Biochemist: The target is bacterial S-adenosylmethionine decarboxylase proenzyme: MGKTQKNVGRHIVADLWGCNSEYLDDVSIVQEFMNNAARAANATVLNSVFHTFLPHGVSGAVIIAESHLAIHTWSELCLASIDIYTCGDKADPWKAFNYLKDAFQSKKHTVTELKRGIFEADENFDLQKNYKEQISG

The starting nanobody is: QLQLVESGGGLVQAGGSMRLSCAASRNIGIMTMGWHRQAPGKQRELVAKIVATQPYYADSVKGRFTISRDNTKNTVYLQMNSLKVEDTAVYYCAARDYADNKDYWGQGTQVTVSS

The two are predicted to dock like this:
Amino acid sequence: MGKTQKNVGRHIVADLWGCNSEYLDDVSIVQEFMNNAARAANATVLNSVFHTFLPHGVSGAVIIAESHLAIHTWSELCLASIDIYTCGDKADPWKAFNYLKDAFQSKKHTVTELKRGIFEADENFDLQKNYKEQISG
Amino acid sequence: QLQLVESGGGLVQAGGSMRLSCAASRNIGIMTMGWHRQAPGKQRELVAKIVATQPYYADSVKGRFTISRDNTKNTVYLQMNSLKVEDTAVYYCAARDYADNKDYWGQGTQVTVSS
Repeated sequence: MGKTQKNVGRHIVADLWGCNSEYLDDVSIVQEFMNNAARAANATVLNSVFHTFLPHGVSGAVIIAESHLAIHTWSELCLASIDIYTCGDKADPWKAFNYLKDAFQSKKHTVTELKRGIFEADENFDLQKNYKEQISG
Repeated sequence: QLQLVESGGGLVQAGGSMRLSCAASRNIGIMTMGWHRQAPGKQRELVAKIVATQPYYADSVKGRFTISRDNTKNTVYLQMNSLKVEDTAVYYCAARDYADNKDYWGQGTQVTVSS
């Protein structure tokens, strides 16, 4: 009987350096790019909220059916700090990361993927299928 | 699989204008669309790209060229004004499809600017 390690989700934590500072200060542009990044990840956008700070910076989040994306910008540093957390097999957070890197015209970055909700299960375990079977009875 | 077909190239006098079109074989959605060019004996260079609604231009064409897209027609355009002999090149349409993280290229269209 084979046991294997499974994870509920994938979480990318990244800093995008050398970004276009005018984009980082424009809440409408940041919102557009973040919503498009969620679509690039094949995620389902539910809601989003964004705030502009004085004298600089935008902070915001996109709520997706698969979890969330978040961002905070420091235009004076040409820096965007991003979080991309997706659950399930459908969504791929690296596609959102690649979109945002291109969209903000990042010159360099740091990036780490974290596996979230790690547990042991049988190799044929399917979190989505097992939940649905339990509630269908 | 995405196919890109450029049109609108040809011969034009210096100082003139020309509009290039690039038709995509399917919905371009959130793809980044762009134009590159390659003059004889030179490396292919970025001319313009458009990410969502935000255009970017090479310094050599800024103020003279305008990129635009019409997602309802799956088409991207390059309006070229005040053309110079140095703009003579094969112009290629390019797309970045984030669903497969691949770049797609057209076959190119020749633009020749005569003095």

Where is the site?

Structural biologist: It is mostly helical, comprising target Y23, I29, E32, F33, N36, R39, A40, K95, N98, Y99, D102 and A103, plus Q105 in a loop. Numbering is sequential along each chain, with no antibody scheme. All structures and changes in binding here are computed, not measured.

Biochemist: Call the best design so far the template, beginning with that nanobody. What does the mutation Q54I do in its CDR2?

Structural biologist: It is predicted to weaken binding, so Q54 stays. A branched hydrocarbon replaces an amide, but neither design can be placed reliably on the target, so contacts offer no explanation.

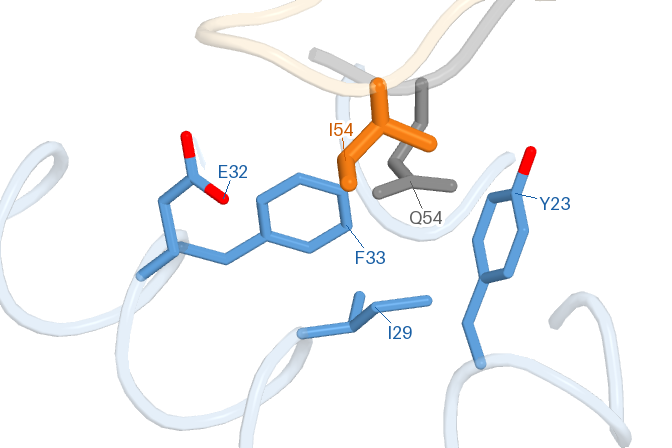
Q54I with target Y23, I29, E32 and F33, showing the old side chain in gray, the new in orange and the target's residues in blue. Only one of the repeated predictions is pictured each time, with dashes for its possible hydrogen bonds; only those that persist from model to model count as bonds in the text.

Biochemist: And Y98K, in CDR3?

Structural biologist: The calculation disfavors it, and the template stands. An aromatic ring gives way to a flexible, positive side chain, with the binding geometry still uncertain.

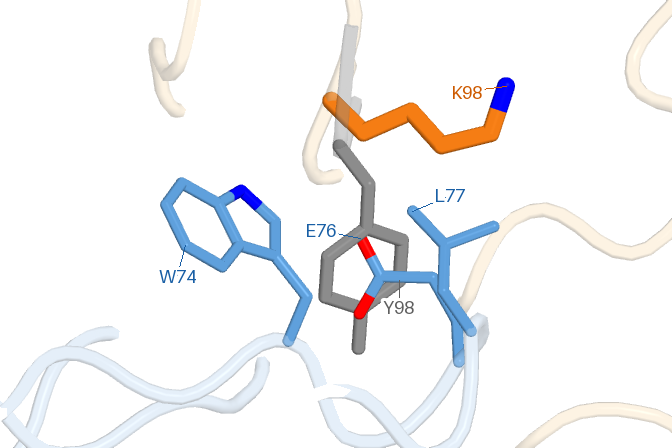
Y98K with target W74, E76 and L77, the old binder superimposed on the new pose.

Biochemist: What about V51I, in CDR2?

Structural biologist: This variant is expected to be a stronger binder and becomes the template. The nanobody now takes a well-defined position, with its I51 against target F33 and A103. The extra carbon probably helps fill that hydrophobic patch.

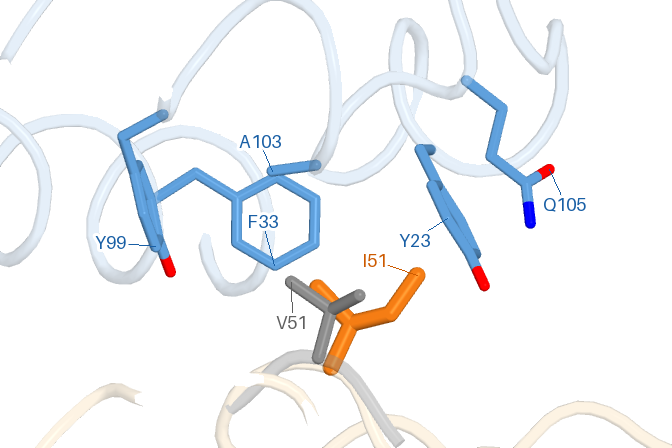
V51I with target Y23, F33, Y99, A103 and Q105.

Biochemist: How does A52H fare next door?

Structural biologist: It is expected to reduce affinity and is dropped. Binder A52 rests against target E32 and F33, whereas histidine leaves the placement uncertain. There may be too little room for a ring.

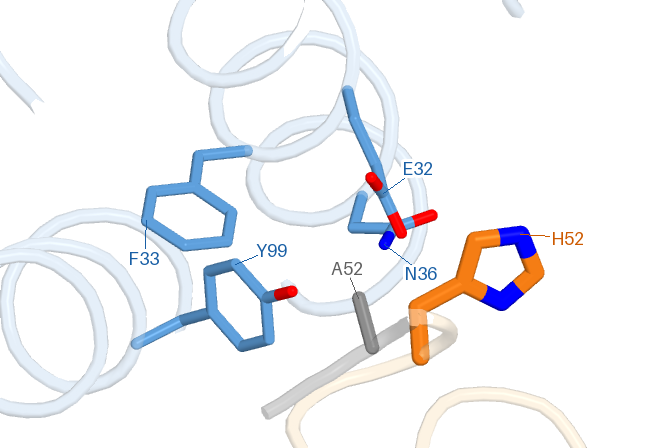
A52H with target E32, F33, N36 and Y99.

Biochemist: And A99W, in CDR3?

Structural biologist: Weaker binding is predicted, so alanine remains. Binder A99 hydrogen-bonds through its backbone to target K95, but the tryptophan variant has no dependable pose. Its bulk may keep that backbone from approaching.

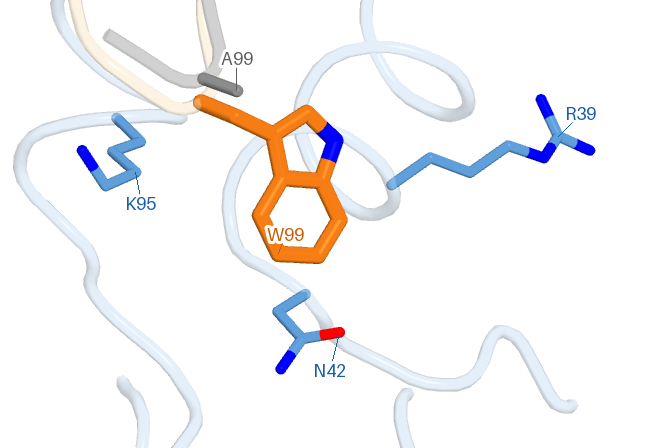
A99W with target R39, N42 and K95.

Biochemist: What happens with Q54Y?

Structural biologist: Predicted binding is about the same, and the template keeps Q54. Both side chains contact target I29 and F33 and hydrogen-bond to E32. Binder I51 gains contact with target Y99, while binder T53 loses its hydrogen bond and packing with target E32, so the changes may cancel.

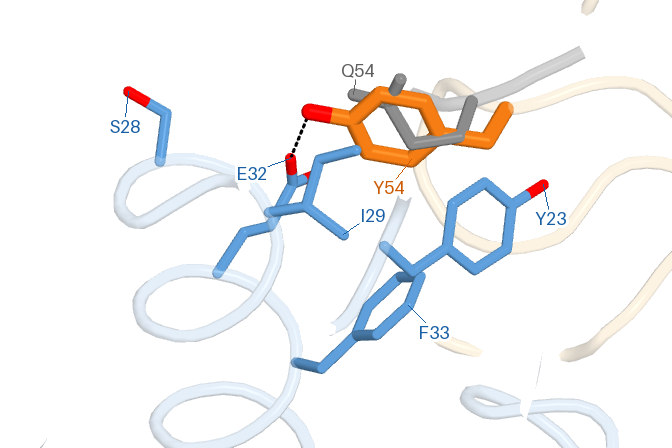
Q54Y with target Y23, I29, E32 and F33.

Biochemist: What does Y98R do?

Structural biologist: It is predicted to weaken binding greatly and is set aside. In the template, binder Y98 lies against target Y99 and D102; with arginine, the complex is no longer well defined. Arginine could in principle pair with that aspartate, but charge seems a poor substitute for the ring.

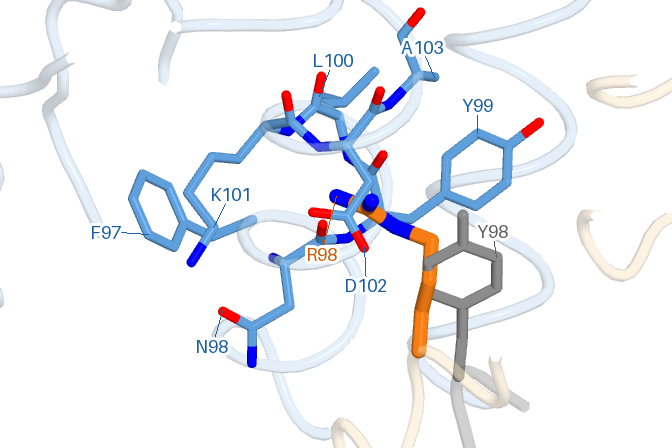
Y98R overlaid on the earlier design's pose, with target residues including N98, Y99 and D102.

Biochemist: How about I30L, in CDR1?

Structural biologist: It is expected to enhance affinity greatly and joins V51I in the template. Binder I30 touches target N36, A40 and Y99, whereas leucine touches N36 and R39, and binder I51 picks up target Y99. The two residues are isomers, so the benefit presumably comes from shape: moving the branch outward may seat both loops better.

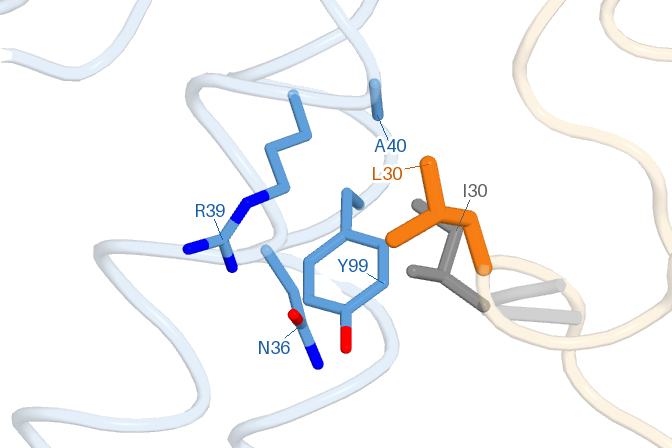
I30L with target N36, R39, A40 and Y99.

Biochemist: And Q54F on that template?

Structural biologist: It is disfavored by the calculation, so glutamine stays. Either residue meets target Y23, I29 and F33, but with phenylalanine, binder A52 loses target E32 and F33, and binder T53 loses its hydrogen bond to target E32. The ring may displace its neighbors in the loop.

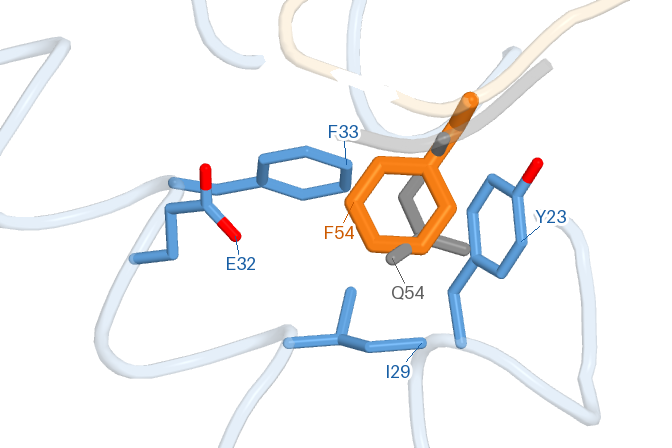
Q54F with target Y23, I29, E32 and F33.

Biochemist: What comes of N101Q, in CDR3?

Structural biologist: Expected affinity is essentially unchanged, and N101 is retained. Both amides hydrogen-bond to target N98. The longer glutamine also reaches target K95, with no evident benefit.

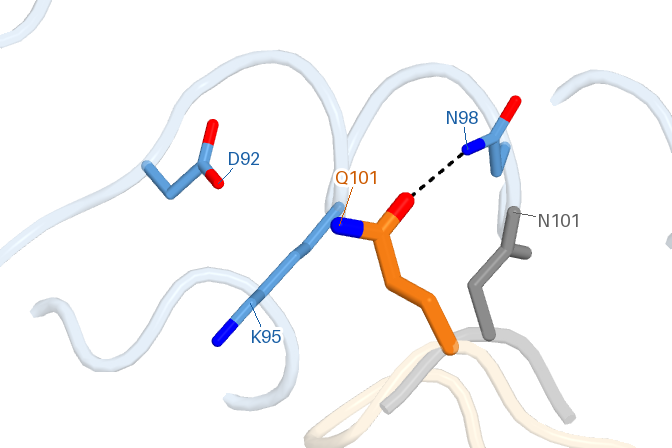
N101Q with target D92, K95 and N98.

Biochemist: And Y56D, in CDR2?

Structural biologist: This mutation is predicted to strengthen binding and is carried forward. The tyrosine only grazes target Q105, while aspartate forms a hydrogen bond with it. A short carboxylate seems well placed to accept a bond from that residue.

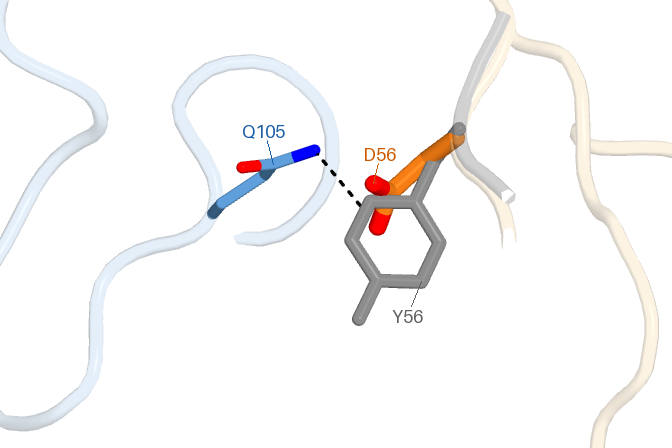
Y56D with target Q105.

Biochemist: What is the effect of Y98G?

Structural biologist: The variant is expected to be a far weaker binder, so tyrosine stays. Binder Y98 now nestles against target N98, Y99 and D102 and hydrogen-bonds to D102. Glycine removes the side chain, may loosen the loop, and leaves no reliable pose.

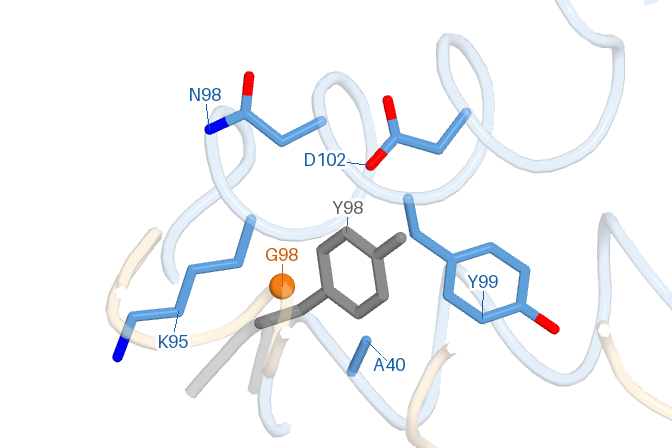
Y98G overlaid on the earlier design's pose, with target A40, K95, N98, Y99 and D102.

Biochemist: How does Q54A compare with the template?

Structural biologist: It is expected to reduce affinity and is not kept. Alanine preserves contact with target Y23 and F33 but loses I29, probably because it is too short to span the patch.

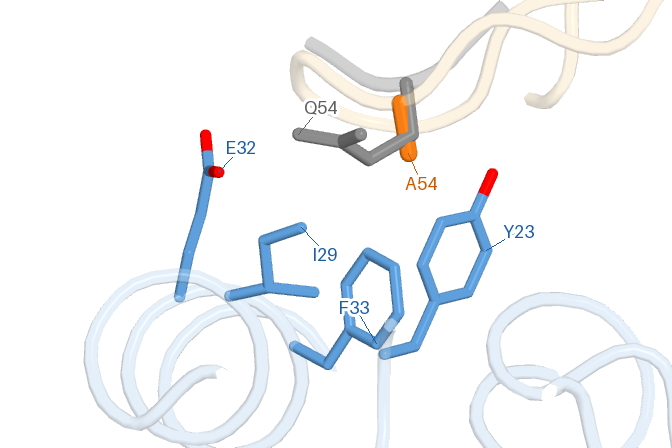
Q54A with target Y23, I29, E32 and F33.

Biochemist: What about D56H?

Structural biologist: The calculation strongly disfavors it, so D56 remains. The hydrogen bond to target Q105 gives way to a glancing contact, and binder T53 stops packing against target E32. Like tyrosine, histidine appears poorly placed to make that bond.

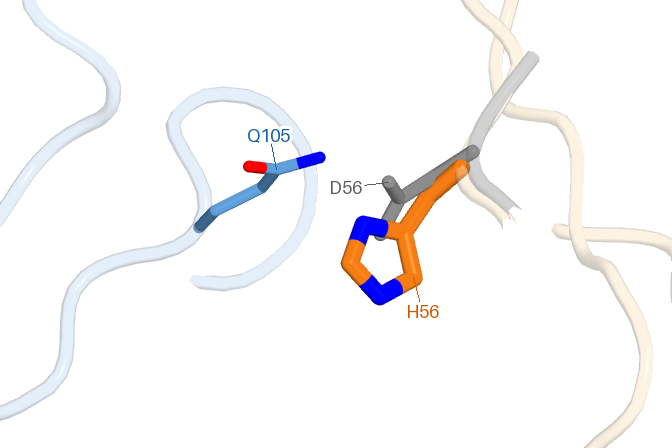
D56H with target Q105.

Biochemist: And L30N?

Structural biologist: Much weaker binding is predicted, and leucine stays. Asparagine still touches target N36 and adds a hydrogen bond to its backbone, but exchanges target R39 for A40. The new bond may not repay the cost of stripping water from an amide.

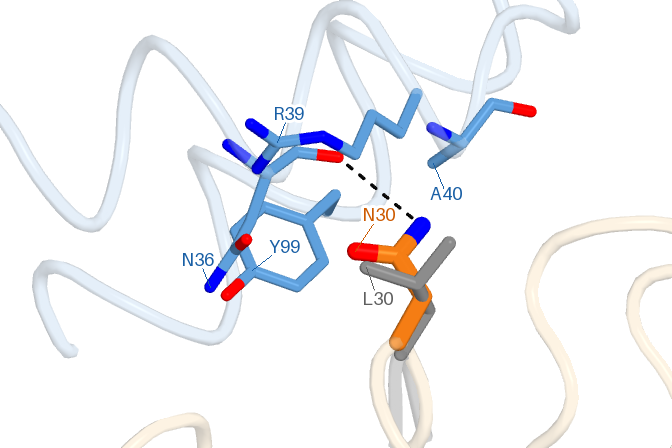
L30N with target N36, R39, A40 and Y99.

Biochemist: What does T53N do in CDR2?

Structural biologist: It leaves predicted binding much as it is, so the template keeps threonine. Asparagine maintains the hydrogen bond to target E32 without the accompanying packing, which suggests that this packing contributes little.

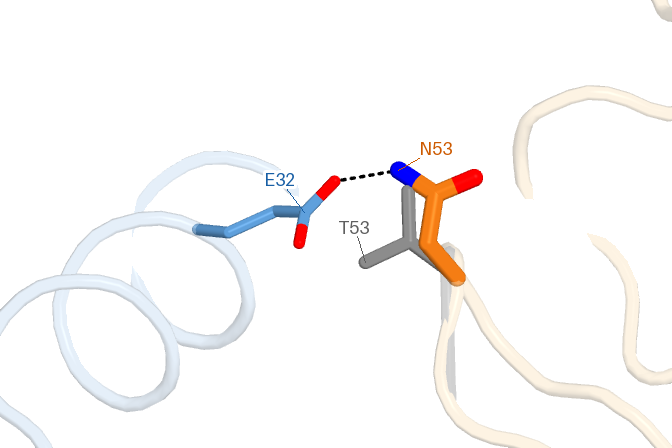
T53N with target E32.

Biochemist: And L30E?

Structural biologist: It is expected to be a weaker binder, leaving the template unchanged. Glutamate keeps leucine's contacts with target N36 and R39 and adds Y99, so contacts alone don't explain the loss. No salt bridge to target R39 appears, and partly burying an unpaired charge may be costly.

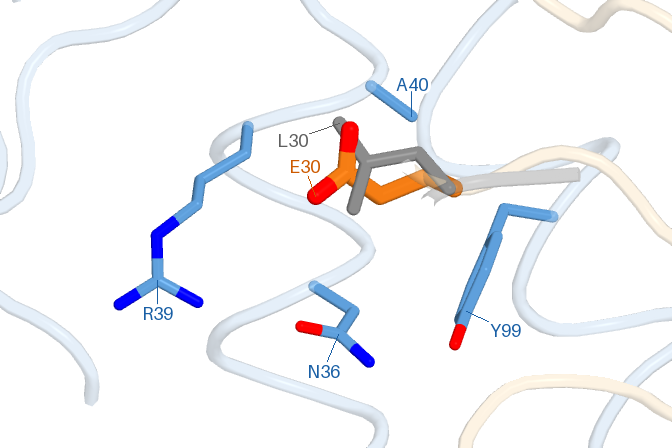
L30E with target N36, R39, A40 and Y99.

Biochemist: Which design ranks best overall?

Structural biologist: The variant carrying I30L, V51I and Y56D, which has a confidently modelled interface and is predicted to bind far more strongly than the start: QLQLVESGGGLVQAGGSMRLSCAASRNIGLMTMGWHRQAPGKQRELVAKIIATQPDYADSVKGRFTISRDNTKNTVYLQMNSLKVEDTAVYYCAARDYADNKDYWGQGTQVTVSS

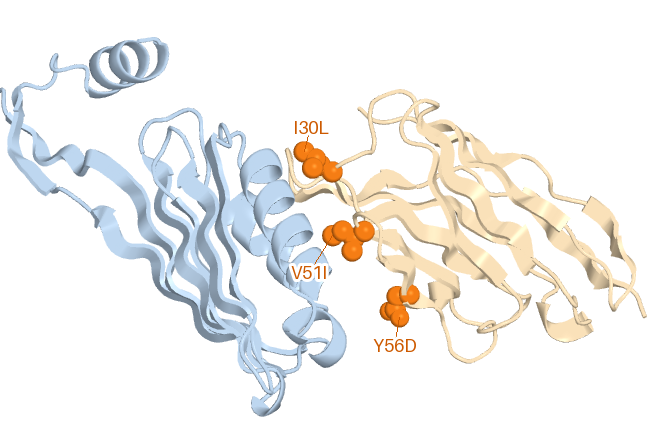
The whole final complex, with the target pale blue, the binder pale orange and the side chains changed by I30L, V51I and Y56D as orange spheres.

Biochemist: So what does this target want from a binder?

Structural biologist: The predictions favor well-fitted hydrophobic side chains against the helices: leucine at binder position 30 against target N36 and R39, and isoleucine at 51 against target Y99 and A103. In CDR3, they favor tyrosine at 98, which both packs against and hydrogen-bonds to target D102. Binder R96 forms a salt bridge with that same aspartate, though no variant tests its importance.

Elsewhere they favor aspartate at 56 for target Q105, and threonine or asparagine at 53 for target E32. At 54, glutamine and tyrosine fare alike against target I29 and F33, suggesting a preference for reach with a polar tip.

They argue against replacing the small alanines at 52 and 99 with bulky rings, and against lysine, arginine or glycine at 98. They also disfavor isoleucine, phenylalanine or alanine at 54, tyrosine or histidine at 56, and asparagine or glutamate at 30, where even isoleucine falls far short of leucine.